Target, a bacterial peptidyl-prolyl cis-trans isomerase: MSTDNVDELQVIDHTQGEGDEAVSGKSIVVHYSGWLYDEVGTDNKGSKFDSSLDRNDPFSFVLGAGMVIKGWDQGFAGMKVGGKRTLIIPADMGYGAAGAGGVIPPNATLVFEVELLEVRG

Starting antibody Fv: VH: QVQLQQSGAELVRPGTSVKISCKASKYSITQWAMGWVKQRPGHGLEWIGDIFAADGSTNYNEKFKGKATLTADTSSSTAYMQLSSLTSEDSAVYFCATRGPLHKYWGQGTTLTVSS VL: DIQMTQSSSSFSVSLGDRTTITCKASEDISKLLAWFQQKPGNAPRLLISGASILKTGVPSRFSGSGSGKDYTLSITSLQTEDVATYYCQQDLSLPWTFGGGTKLEIK

Computed backbone of the complex, before any changes:
Amino acid sequence: MSTDNVDELQVIDHTQGEGDEAVSGKSIVVHYSGWLYDEVGTDNKGSKFDSSLDRNDPFSFVLGAGMVIKGWDQGFAGMKVGGKRTLIIPADMGYGAAGAGGVIPPNATLVFEVELLEVRG
Amino acid sequence: QVQLQQSGAELVRPGTSVKISCKASKYSITQWAMGWVKQRPGHGLEWIGDIFAADGSTNYNEKFKGKATLTADTSSSTAYMQLSSLTSEDSAVYFCATRGPLHKYWGQGTTLTVSS
Amino acid sequence: DIQMTQSSSSFSVSLGDRTTITCKASEDISKLLAWFQQKPGNAPRLLISGASILKTGVPSRFSGSGSGKDYTLSITSLQTEDVATYYCQQDLSLPWTFGGGTKLEIK
């Protein structure tokens, strides 16, 4: 069994990037797709709740600034441009007991597929 | 569709404080950060700060540290900005605005008038 | 802090004409730039992110371009509903900063 009960951030690299490294304090530009975790779903994916790819609209944020969930601030760190990862994010590094109303239920574990497009700043 | 409903206009005296609210509907204030922006005639738009309600993290423009305090109540889907030690320079329209990737939705604005 | 400068405070243009609005950053912002439209009495509306990415629901007559420090917003075939003030904002680093605005008027 390659997947256990999710109680900590899991980082699964699929592609190593060759470009600039994502470090705390830098602006990064990413693509992401997010699903609710489903233990029995293909690749642990339940319902998809968001994707920048579906909009062809990359997202940018300052890494480590606390403006995104902790699973992202930690999960993107060390990626290099061109890299691709799966992040499996327990609720306490995601949206916790509050969830994100109408999108993410309380105490949800999340699965993200992410790609680092650029490091700026 | 996302709606950010701000509290109504305020007329207050110098030296007092005011708390402006921003209630989200069809938008989770925990999913993405909420920003606050000041607009005065002749001064354009100024970013005040952001709050990420999922963990309470804030970032402030240095110009507004000590002036503005950002909080959120996730149970009521409401972000707040308190402005303290008000002066005439604080008279402006204040906007809340989402910081998410889809759209930067804005509240309708709250006009604050500080009058002696 | 990154300063954003919009050199023209206002334009008068004819309906159907093309116009451009410019924005200059005090340092390279790597295309992390947004354009907003604000009509009197309303909140700003995001038109473009990432210097050139047109947001859903924004008419295709709007476009953005630029790199480094120099950015433009173009409006082709100007319409009456395009009367507004246009602001740029950099998204590279805190504090987020805006240009001073450019008011567009129809003559």

The site centred on a hydrophobic patch formed by target Y32, F59, M67, V68, I69, W72 and Y95, which the VH loops covered. At its charged edges, VH met target R55, while VL reached target D57 and R120. Binder residues are marked VH or VL and numbered sequentially along each chain. All structures and binding effects here, however plausible, were computed rather than measured.

## Variant 1

VH A54R gave a large predicted loss against the starting design, the initial parent. This CDR-H2 alanine had rested against target Y95, and with arginine the Fv could not be placed reliably. A long, charged side chain probably did not fit where a methyl group had sat.

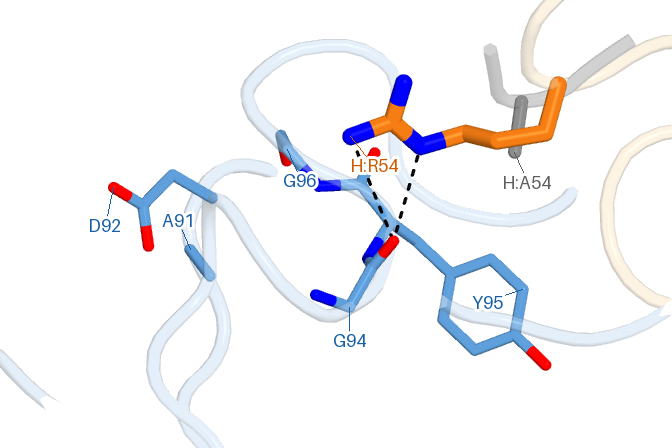
VH A54R near target G94, Y95 and G96, with the old side chain gray, the new one orange and target residues blue. Each close-up shows one of several predicted models, with close polar atoms joined by dashes; the discussion ignores those that don't recur across predictions.

## Variant 2

With VH P101W + VL S30D, predicted affinity decreased sharply. The CDR-H3 proline had contacted target F59, while the CDR-L1 serine lay against target R120 and hydrogen-bonded to it through its own backbone. No dependable pose emerged. Tryptophan may have crowded the patch, but the two effects could not be separated.

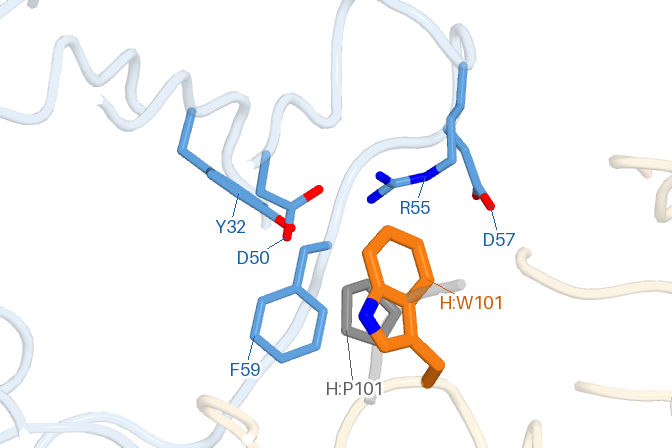
VH P101W laid onto the parent's pose, near target Y32, R55 and F59.

## Variant 3

VH F52Y + VH S57T was far inferior by the score. In CDR-H2, the phenylalanine had nestled against target M67, V68 and I69, and the serine against G66. The variant's placement was uncertain. Either a hydroxyl among nonpolar groups or an extra methyl near the target backbone could have been responsible.

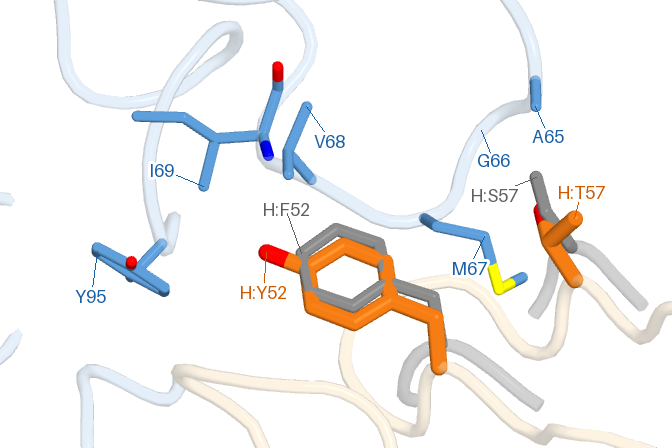
VH F52Y + VH S57T beside target G66, M67, V68 and I69.

## Variant 4

VH L102F was expected to hurt binding. Both leucine and phenylalanine at this CDR-H3 position leaned on target R55. An aromatic ring can stack favorably on arginine, but it found no new partner here, and the contacts did not explain the loss.

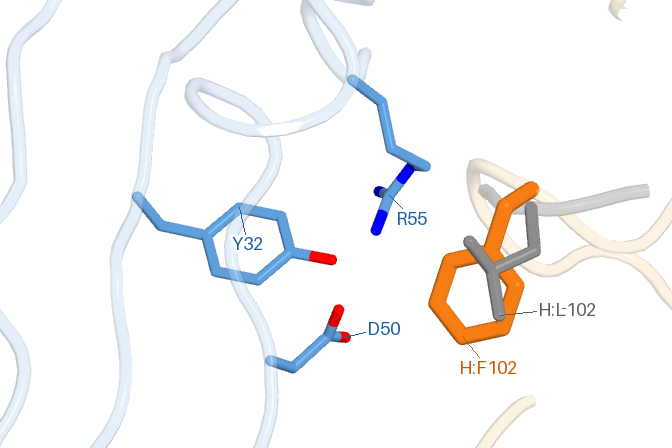
VH L102F with target Y32, D50 and R55.

## Variant 5

The modelled interface deteriorated greatly with VH F52W. Phenylalanine's fit against target M67, V68 and I69 gave way to a complex with no trustworthy arrangement. Since tryptophan is also aromatic, this spot seemed selective for size, shape or the absence of a polar group.

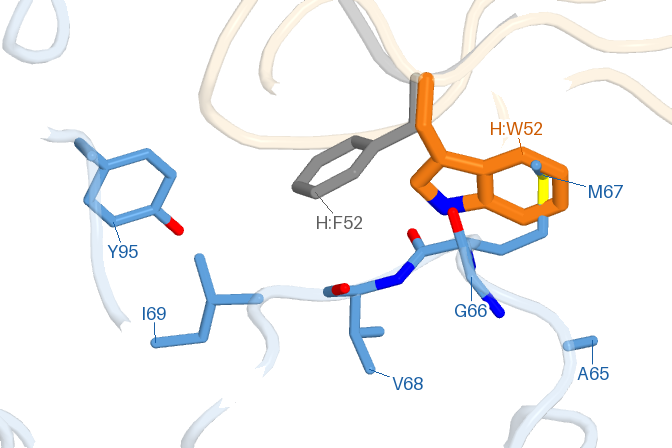
VH F52W superimposed on the parent's pose, near target M67, V68, I69 and Y95.

## Variant 6

VL D91Q, in CDR-L3, brought a large predicted loss. Aspartate had only grazed target S27, and glutamine grazed S27 and S60. Elsewhere, VL S49 gained a hydrogen bond to target D57, while VL L32 lost its packing against target R120. These indirect changes suggested a shift in how VL sat.

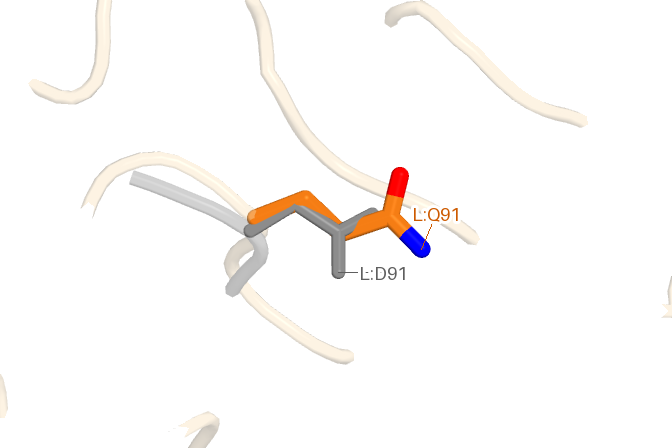
VL D91Q, with no target residue near enough to draw.

## Variant 7

Predicted affinity decreased steeply for VH W32G + VH R99H. The CDR-H1 tryptophan had engaged target Y32, F59 and W72, whereas the CDR-H3 arginine hardly reached F59. No convincing pose remained. Emptying that aromatic cluster seemed the likelier cause, although the glycine was not tested alone.

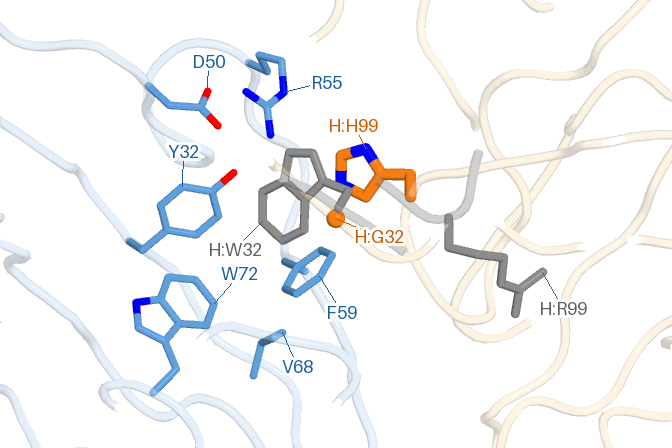
VH W32G + VH R99H near target Y32, F59 and W72.

## Variant 8

VL S30W + VL K31N produced a predicted gain and became the parent. Tryptophan kept the backbone hydrogen bond and packing with target R120 and also reached G121. The lysine had brushed R120, while asparagine made no lasting target contact. A ring against arginine, or one less positive charge beside it, could have helped; neither mutation could be credited alone.

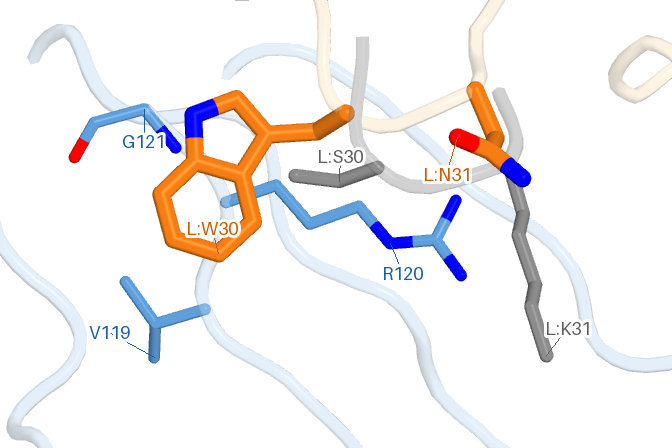
VL S30W + VL K31N beside target V119, R120 and G121.

## Variant 9

VL L94A + VL W96Y was inferior to the new parent by the score. In CDR-L3, position 94 had no persistent target contact before or after. The tryptophan had packed against target V62, which tyrosine scarcely reached, and VH N59 lost its hydrogen bond to the target A65 backbone. The smaller ring may have loosened this edge, though the alanine could have contributed indirectly.

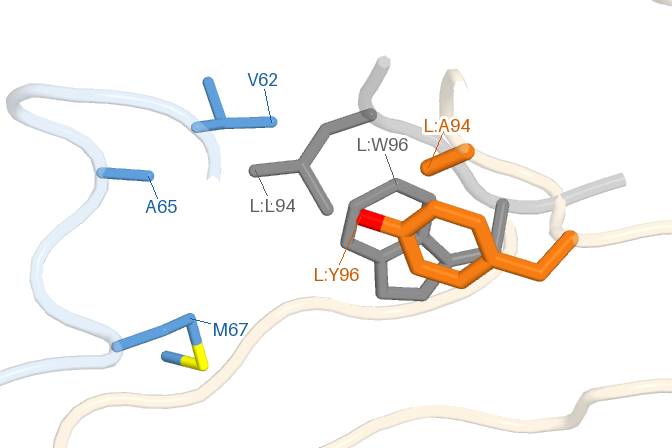
VL L94A + VL W96Y with target V62, A65 and M67.

## Variant 10

VH F52Y + VH N59H was expected to hurt binding severely. In the parent, phenylalanine covered target M67, V68 and I69, and asparagine hydrogen-bonded to the target A65 backbone. The variant could not be positioned with confidence. This again fitted a need for phenylalanine, but tyrosine was never tried by itself.

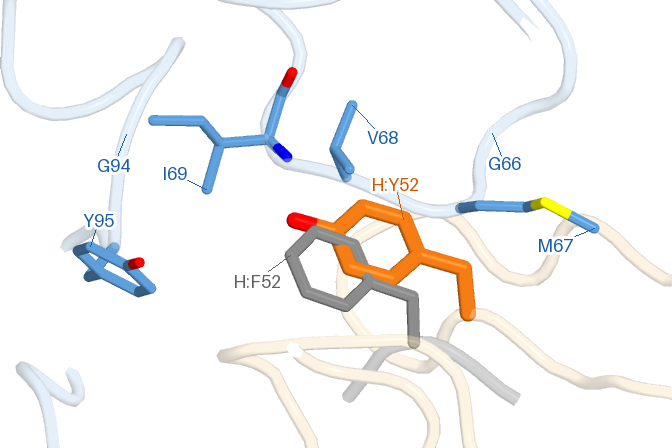
VH F52Y near target M67, V68, I69 and Y95.

## Variant 11

With VH P101I + VL W30D, the modelled interface deteriorated badly. Proline had lain against target R55 and F59, and tryptophan against R120 and G121; the new contacts could not be established. Losing proline's constraint on the loop, the VL ring, or both may have mattered. Any attraction between aspartate and target R120 did not rescue the pair.

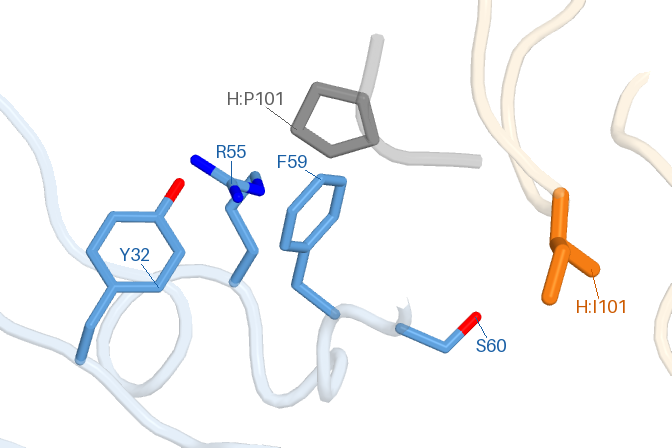
VH P101I placed on the parent's pose, beside target Y32, R55 and F59.

## Variant 12

VL D91S led to a predicted loss. Serine, like aspartate, made only glancing contact with target S27, so the contacts offered no explanation. As both neutral replacements fared worse, the carboxylate may have helped organize the binder's own loops.

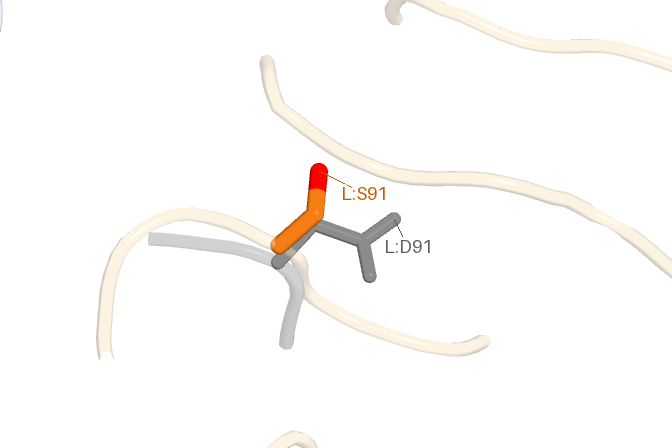
VL D91S, with no target residue within drawing range.

## Variant 13

Predicted affinity decreased with VH R99H alone. Arginine had no stable target contact in this parent, and histidine only skimmed target F59 and M67. The arginine perhaps mattered internally, by supporting the shape of CDR-H3.

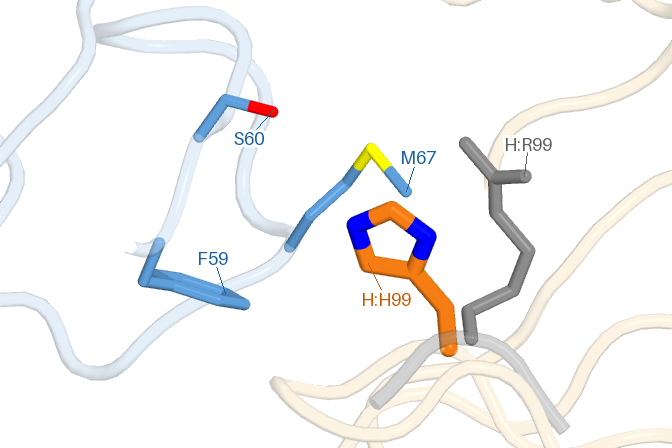
VH R99H near target F59, S60 and M67.

## Variant 14

VH S28R was inferior by the score. This CDR-H1 serine had lightly touched target A100 and G101, and arginine packed against both. That loop offers no acidic side chain there, so the closer contact may not have repaid the cost of confining a flexible, charged residue.

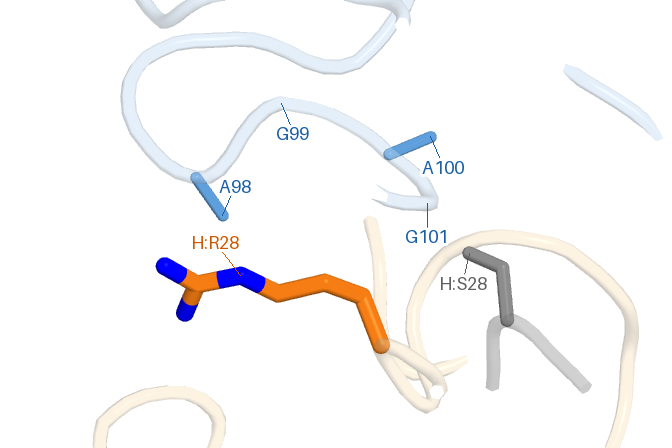
VH S28R alongside target A98, G99, A100 and G101.

## Variant 15

VH Q31D + VH R99H gave a large predicted loss. In CDR-H1, glutamine's packing against target Y95 was replaced by a hydrogen bond from aspartate's backbone. Histidine settled against target M67, and VH W32 lost contact with target Y32. Because histidine alone had cost less in the same parent, the aspartate probably added harm, perhaps by bringing charge to the hydrophobic patch.

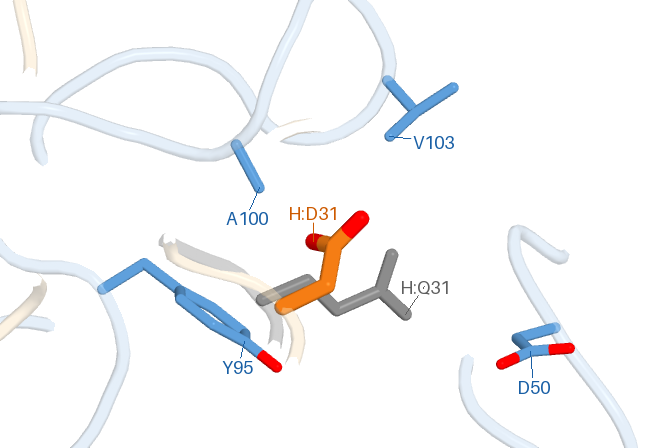
VH Q31D with target D50, Y95, A100 and V103.

## Variant 16

The modelled interface improved with VL W30Y, which was carried forward. Tyrosine still lay against target R120, although tryptophan's backbone hydrogen bond to it and its contact with target G121 were gone. The contacts alone did not explain the gain; the smaller ring may simply have suited the arginine better.

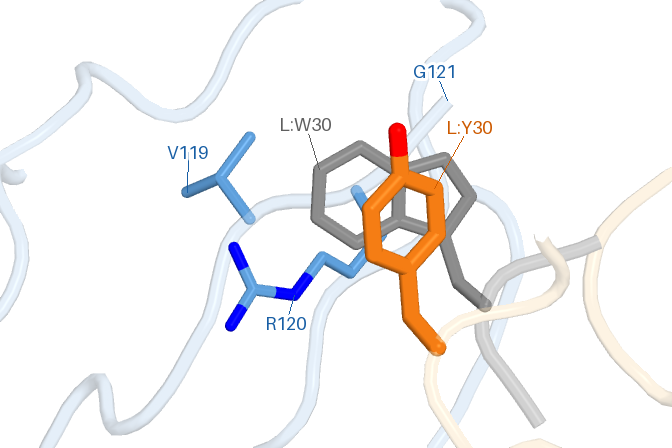
VL W30Y beside target V119, R120 and G121.

## Variant 17

VH S57I was expected to hurt relative to that parent. Serine and isoleucine both sat against target G66. Glycine presents only backbone, so a branched hydrocarbon may have been a poorer neighbor than a small polar group.

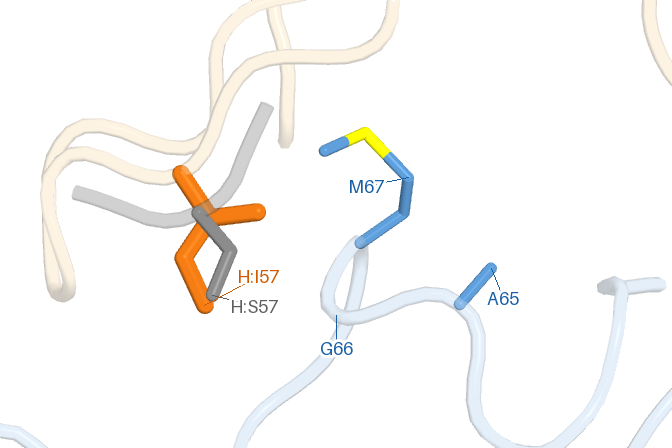
VH S57I next to target A65, G66 and M67.

## The resulting design

The best design was variant 16, which carried VL S30Y + VL K31N relative to the start. It was superior to the start by the score, and its interface was predicted with confidence.

Final Fv: VH: QVQLQQSGAELVRPGTSVKISCKASKYSITQWAMGWVKQRPGHGLEWIGDIFAADGSTNYNEKFKGKATLTADTSSSTAYMQLSSLTSEDSAVYFCATRGPLHKYWGQGTTLTVSS VL: DIQMTQSSSSFSVSLGDRTTITCKASEDIYNLLAWFQQKPGNAPRLLISGASILKTGVPSRFSGSGSGKDYTLSITSLQTEDVATYYCQQDLSLPWTFGGGTKLEIK

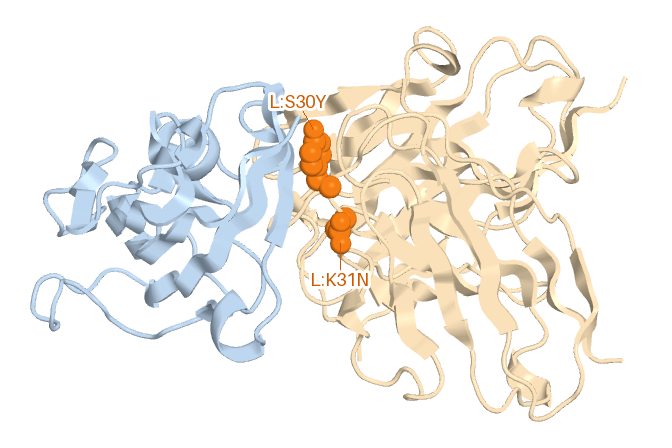
The whole final complex, with the target pale blue, the binder pale orange and the side chains of VL Y30 and VL N31 as orange spheres.

## What this target wants

The predictions favored keeping the VH core: W32 in the target's aromatic cluster, F52 against target M67 to I69, a small A54 beside target Y95, and P101 and L102 over the target's F59 and R55 surface. Around it, they favored a small VH S57 at target G66, VH N59 bonded to the target A65 backbone, and VL W96 against target V62 and M67. VL K55 retained its salt bridge to target D57 but was never varied.

The predicted gains lay at the rim, with an aromatic at VL 30, preferably tyrosine, against target R120 and asparagine next to it at VL 31. The predictions argued against added bulk or charge in the core, and against replacing VL D91 or VH R99 merely because they made little contact with the target.